Biochemist: How does a binder grip a mostly helical surface where greasy leucines and isoleucines lie among serines and positive charges? Our target is a bacterial anti-sigma factor antagonist, and the binder is a nanobody, both numbered sequentially.

Target: MEVDERKENGITILVLKGRLDSNTSDQFGEKLYSLIQAGENKLVLDLGGVDYISSAGLRVIIKSVKDLKRIDGQLCLCSMKDYIREIFDLSGIATILPIHPTLEESLHAL

Starting nanobody: QVQLVESGGGLVQVGGSLRLSCVVSGSISITSFMGWYRQAPGKRREMVADILNEVLPEYAGSVKGRFTISRDNAKKTSYLQMNNVKPEDTGVYYCRLEQDGDYWGQGTQVTVSS

A model of the two together, with the target as the first chain:
């Protein structure tokens, strides 16, 4: 899985490509944790390139929502393919963080 | 005050089946993991299976294809269906609820005999 990091107006953008599964989620979780510990409090995950997500991947996202809440920060998701969005809807995760169709909309929400 | 109570443990013959249940008293978060862990004598507690909400199970490699985790949020219950059990499945099985805290049951003994 590839992660491209950008920053715009105090917002850190992570563009993911590939699979967020048990083989990739630990390393991604470590990256999110280090950004949050460094004080990054406005994060957007662009999931447009994500083809698959497992419960291990969702655990990392849930943990990051909670970690950001502790520092009064926010996490937004954007750009999901329909079948990936359905996983978030069925798991109930869509109720705990903002999900937008486009990166632009997530940036305006932060 | 969240409490977890396991049931369904006991003696089962090699190749047999057993179903464990875990009932939660108290609140369950809409995004929570329920899981089953086990501990054999002299070994560390290890994950057997967990499930996010009712939809995304994961399994330890040693139990894939033999065990099935499920969860009924309306009944606040998780289930572990153990099929084709092996001697190495012997141990104390613990239910786990992971949400804003980390909650464990008291454990239920499963003994696989030939």
């Amino acid at each position: 899985m590839e992660v491209d990091e950008r920053k715009e107006n105090g917002i850190t953008i992570l563009v993911l490509k590939g699979r967020l599964d048990s083989n990739t989620s630990d390393q991604f979780g470590e990256k999110l944790y280090s950004l949050i510990q460094a004080g990054e409090n406005k994060l957007v995950l662009d999931l447009g390139g994500v083809d698959y997500i497992s419960s291990a991947g969702l655990r990392v996202i849930i943990k990051s929502v909670k970690d950001l809440k502790r520092i009064d920060g926010q996490l937004c998701l954007c750009s999901m393919k329909d079948y990936i969005r359905e996983i978030f809807d069925l798991s109930g995760i869509a109720t705990i963080l903002p999900i937008h169709p486009t990166l632009e909309e997530s940036l305006h929400a932060l | 005050q969240v409490q977890l109570v396991e049931s369904g443990g006991g003696l089962v013959q090699v190749g047999g089946s057993l179903r464990l249940s875990c009932v939660v008293s108290g609140s369950i978060s809409i995004t929570s993991f329920m899981g089953w862990y086990r501990q054999a004598p002299g070994k560390r507690r290890e994950m057997v299976a967990d499930i996010l909400n009712e939809v995304l199970p994961e399994y330890a490699g040693s139990v894939k294809g033999r065990f099935t985790i499920s969860r009924d949020n309306a009944k606040k219950t998780s289930y572990l269906q153990m099929n084709n059990v092996k001697p190495e499945d012997t141990g104390v099985y613990y239910c786990r609820l992971e949400q804003d805290g980390d909650y464990w049951g008291q454990g239920t003994q499963v003994t696989v005999s030939s």

Structural biologist: It has to bury hydrocarbon without stranding polar groups. All the structures and binding effects here come from prediction, not laboratory measurement.

Biochemist: The first step is T to I at position 31, in the nanobody's CDR1. Is this a poorer binder than the parent sequence, our best so far?

Structural biologist: No, it is predicted to be about equivalent. T31 lies against target I93 and I96, and isoleucine also reaches I62 and G92. Binder E58 gains a hydrogen bond to target S54, but binder L52 loses I62, perhaps offsetting the gains. T31 stays.

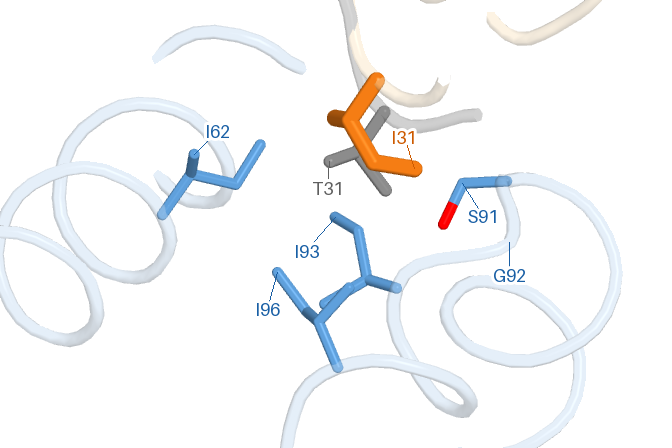
T to I at position 31 near target I62, G92, I93 and I96, with the old side chain gray, the new orange and target residues blue. These views use one predicted model apiece and draw its polar contacts as dashes; the discussion ignores those that don't recur across predictions.

Biochemist: I need to at least match the parent sequence. Does L to E at position 56, in CDR2, clear that bar?

Structural biologist: No, the prediction falls far short, with no reliable pose. L56 only grazes target S55, L58, I87 and S91, but a charge may be costly beside that hydrocarbon.

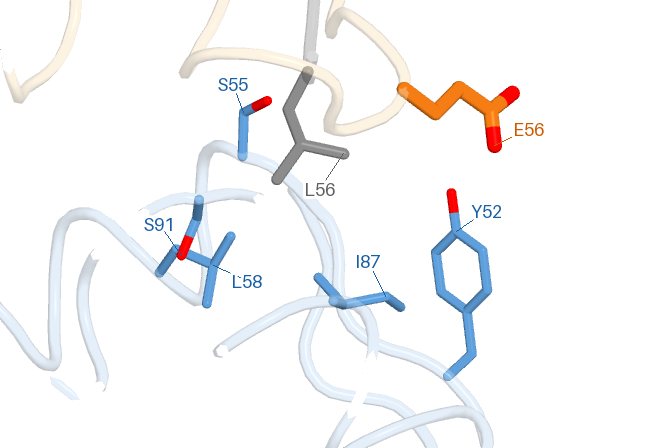
L to E at position 56, near target L58, I87 and S91.

Biochemist: Is F to Y at position 33, with V to Y at position 55, better, worse or the same?

Structural biologist: Far worse, and the model cannot place the binder. F33 rests against target R59 and I62, and V55 against L90 and S91. Either tyrosine might crowd its site.

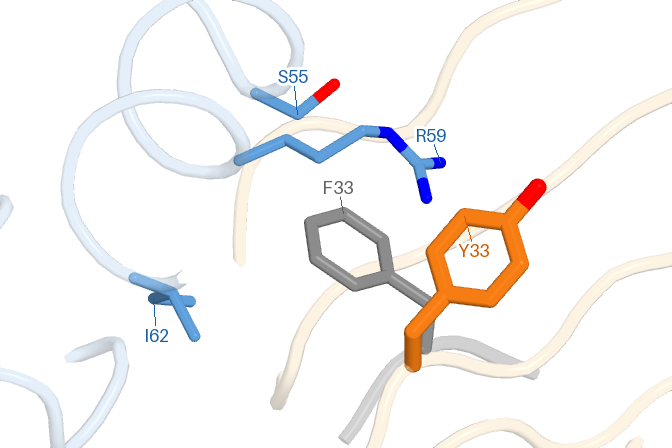
F to Y at position 33, overlaid on the parent pose by target R59 and I62.

Biochemist: Does D to E at position 100, in CDR3, weaken binding?

Structural biologist: No, predicted binding is essentially unchanged. Either acid only brushes target K66, so D100 stays.

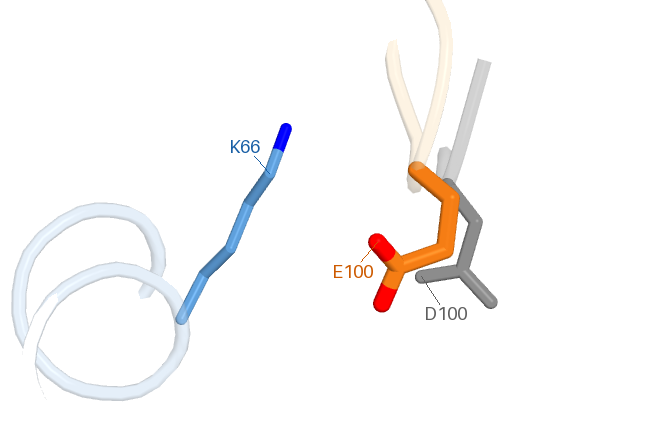
D to E at position 100, near target K66.

Biochemist: Does E to D at position 58, in CDR2, favour binding or disfavour it?

Structural biologist: Neither, the prediction suggests. The shorter acid loses the hydrogen bond to target S55, which apparently contributes little. The parent sequence stands.

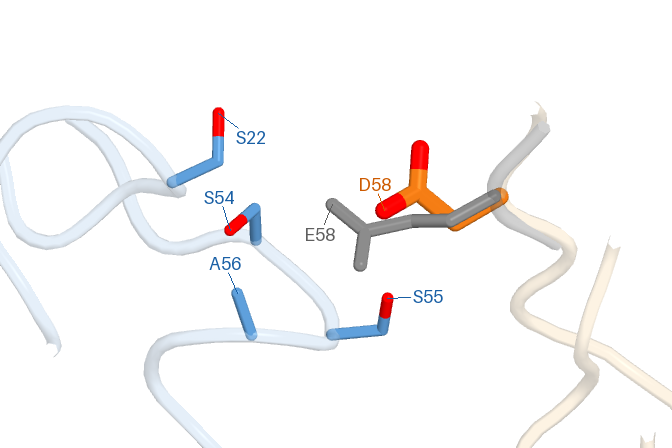
E to D at position 58, near target S54 and S55.

Biochemist: Does E to W at both positions 58 and 98 give a poorer binder?

Structural biologist: No, a better one in the model, and it becomes the parent sequence. W58 trades the S55 hydrogen bond for one to the target's I53 backbone and covers S54, S55 and L58. In CDR3, W98 gives up a salt bridge with target R59 to lie against R59 and I62.

Binder F33 also gains target L58 and binder D50 hydrogen-bonds to S55, while binder L52 leaves L58 and I62. Broad rings plausibly bury more surface than the acids, though neither substitution can take sole credit.

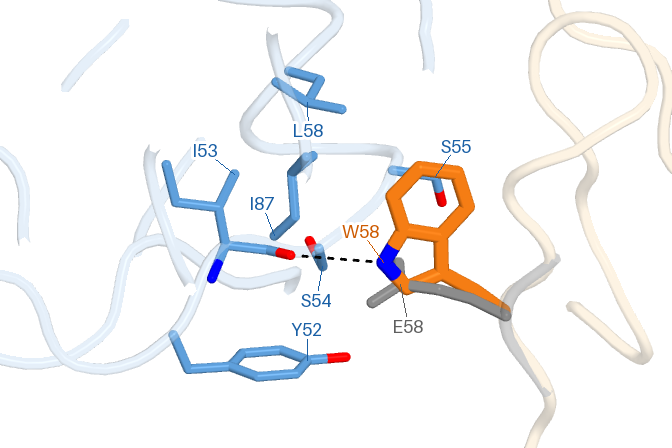
E to W at position 58 by target I53, S54, S55 and L58, with the old binder overlaid on the new pose.

Biochemist: Does V to I at position 55 at least match this parent sequence?

Structural biologist: No, it is predicted to fall far below, without a dependable pose. V55 sits against target L90, possibly with no room for another carbon.

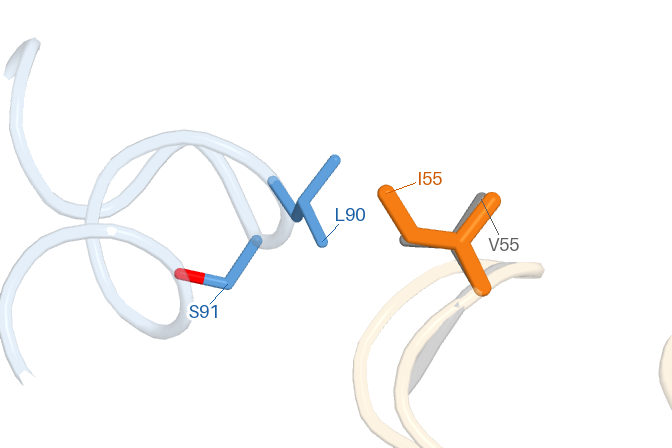
V to I at position 55, overlaid on the parent pose by target L90 and S91.

Biochemist: How does I to P at position 30, with W to E at position 58, compare?

Structural biologist: Much worse in the prediction, with an uncertain pose. I30 hardly meets target S91, but proline could distort CDR1, while glutamate removes the ring covering target S54, S55 and L58. Either could be responsible.

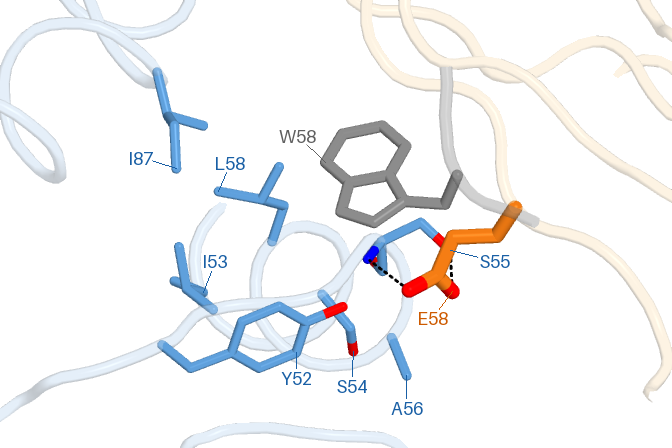
W to E at position 58, near target I53, S54, S55 and L58.

Biochemist: Does F to Y at position 33, with D to E at position 100, weaken binding?

Structural biologist: Yes, greatly, by prediction, and no clear complex emerges. F33 is surrounded by target S55, L58, R59 and I62, where a hydroxyl may not fit. Both tyrosine variants fare badly, but D100 now forms a salt bridge with target K66, so its substitution may no longer be harmless.

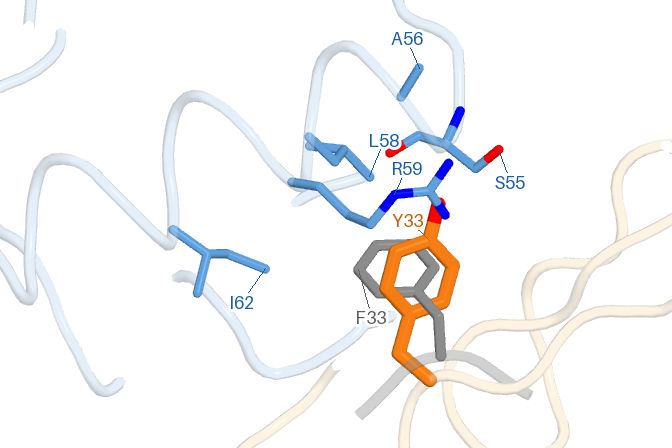
F to Y at position 33, overlaid on the parent pose by target S55, L58, R59 and I62.

Biochemist: Does L to H at position 56 favour binding or disfavour it?

Structural biologist: The model favours it, so H56 joins the parent sequence. Leucine contacts target I87 and S91, and histidine keeps only I87. Meanwhile binder V55 gains S91 and W58 gains I87, so the benefit may come from its neighbours settling in.

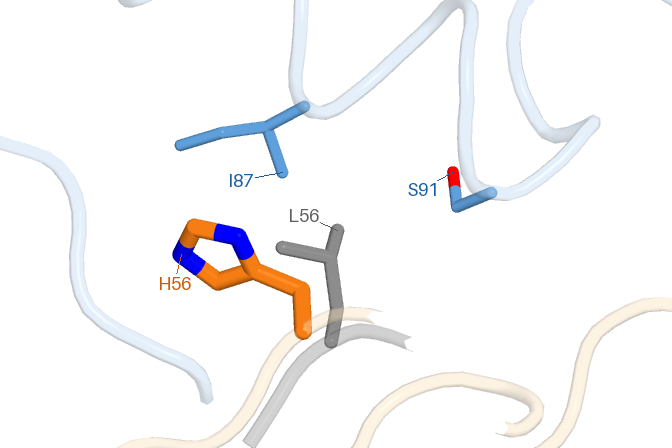
L to H at position 56, near target I87 and S91.

Biochemist: Does W to D at position 58, with W to E at position 98, make a poorer binder?

Structural biologist: Yes, far poorer as modelled, with no trustworthy pose. Acids probably cannot replace the rings covering target L58, I87, R59 and I62, even though E98 pairs with R59 in the starting design.

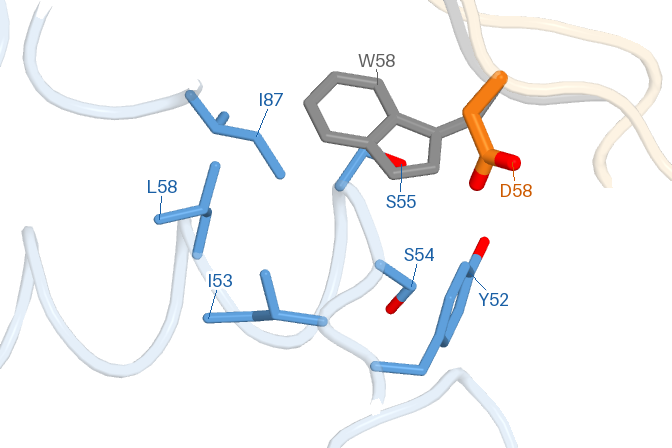
W to D at position 58, overlaid on the parent pose by target I53, L58 and I87.

Biochemist: Does W to V at position 58 meet the standard of the parent sequence?

Structural biologist: No, it misses by a wide margin, and the predicted placement is unreliable. Valine is hydrophobic, but lacks tryptophan's reach and the ring NH that can bond to the target's I53 backbone.

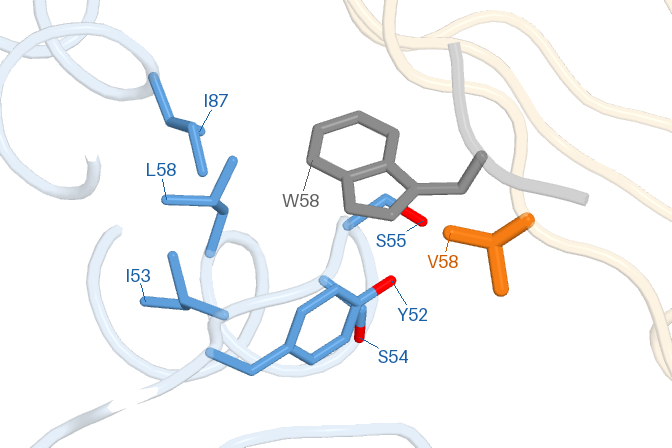
W to V at position 58, near target I53, L58 and I87.

Biochemist: Is D to W at position 50, with H to W at position 56, better, worse or the same?

Structural biologist: Far worse computationally, without a settled pose. This removes CDR2's salt bridge to target R59 and hydrogen bond to S55 through D50, and adds bulk beside target I87. I cannot separate those effects.

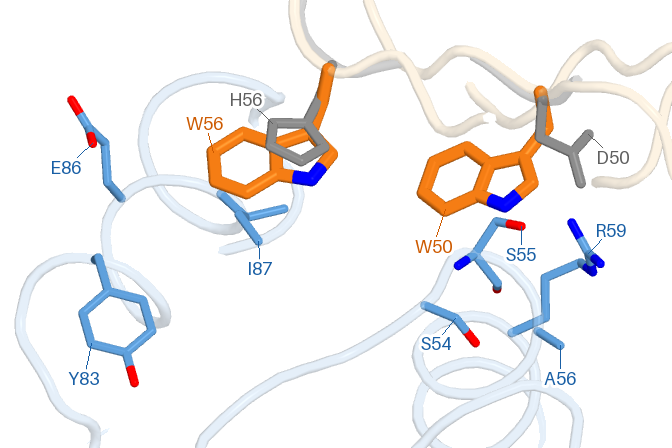
D to W at position 50 and H to W at position 56, overlaid on the parent pose by target S55, R59 and I87.

Biochemist: Does W to E at position 58, alone, weaken binding?

Structural biologist: Yes, predicted binding is much weaker and the pose doubtful. The starting design tolerates either acid here, so the remodelled interface seems to have come to depend on this ring against target L58 and I87.

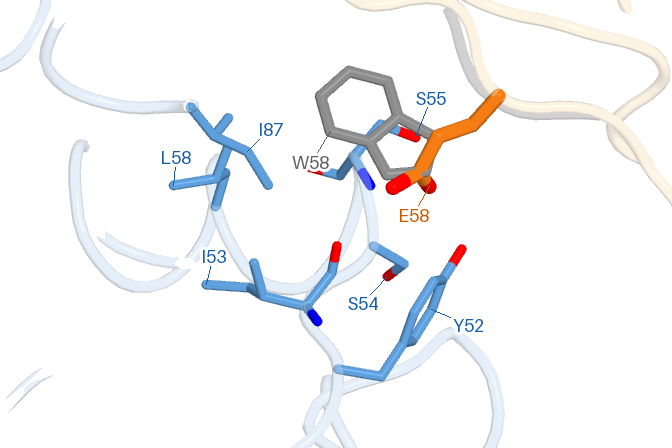
W to E at position 58, overlaid on the parent pose by target I53, L58 and I87.

Biochemist: Does V to H at position 55, with R to Y at position 96, help or hinder?

Structural biologist: It hinders badly in the model, leaving no convincing pose. Removing binder R96 should relieve repulsion from target R59, but any benefit is hidden. V55 touches target S91, and histidine may be too large there, as isoleucine seems to be.

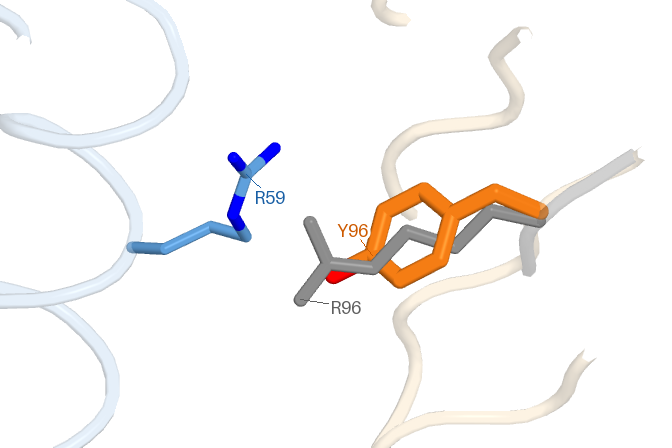
R to Y at position 96, overlaid on the parent pose by target R59.

Biochemist: Is T to I at position 31 a poorer binder in the current parent sequence?

Structural biologist: No, it is predicted to be better, and we keep it. T31 now only skims target G92 and I93, whereas isoleucine nestles against both and I96. The earlier neutral substitution probably helps because there is now a hydrophobic gap to fill.

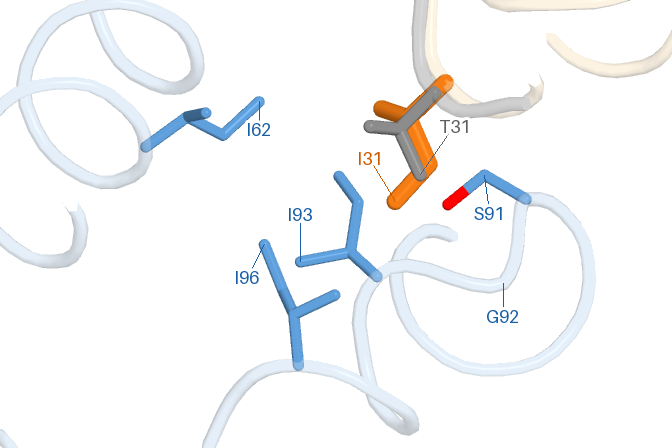
T to I at position 31, near target G92, I93 and I96.

Biochemist: Does F to R at position 33 hold level with that parent sequence?

Structural biologist: No, it drops far below, with no credible predicted pose. It replaces a ring fitted against target L58 and I62 with a positive charge that R59 would likely repel.

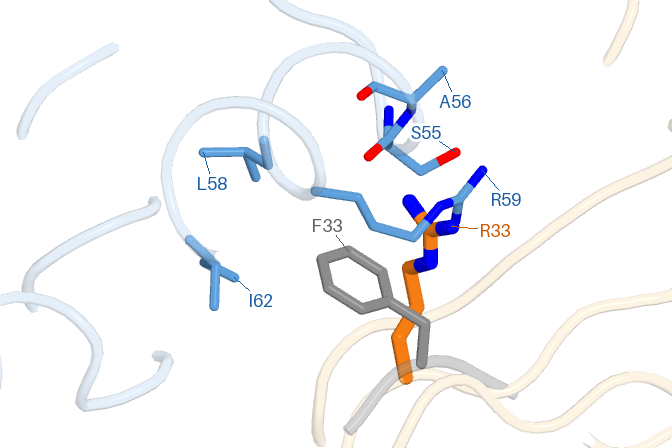
F to R at position 33, overlaid on the parent pose by target L58, R59 and I62.

Biochemist: Which design is best overall?

Structural biologist: The one carrying I31, H56, W58 and W98. It is predicted to bind far better than the start, with a confidently modelled interface.

Final nanobody: QVQLVESGGGLVQVGGSLRLSCVVSGSISIISFMGWYRQAPGKRREMVADILNEVHPWYAGSVKGRFTISRDNAKKTSYLQMNNVKPEDTGVYYCRLWQDGDYWGQGTQVTVSS

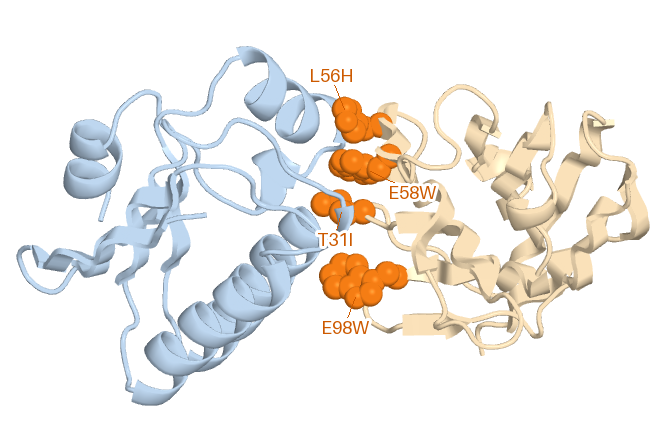
The final complex, with the target pale blue, the binder pale orange and changed side chains as orange spheres.

Biochemist: So what does this target want?

Structural biologist: The predictions favour an aromatic centre: binder W58 across target S54, S55, L58 and I87, bonded to the I53 backbone, with F33 and W98 against target R59 and I62. Around it, they favour hydrophobic I31 by target I93 and I96, compact V55 by L90 and S91, and H56 by I87. The binder's polar anchors are D50 to target S55 and R59, N53 to the S91 backbone, and D100 to K66.

They argue against acids or valine replacing W58, extra bulk at 55, glutamate at 56, and arginine, or possibly tyrosine, at 33.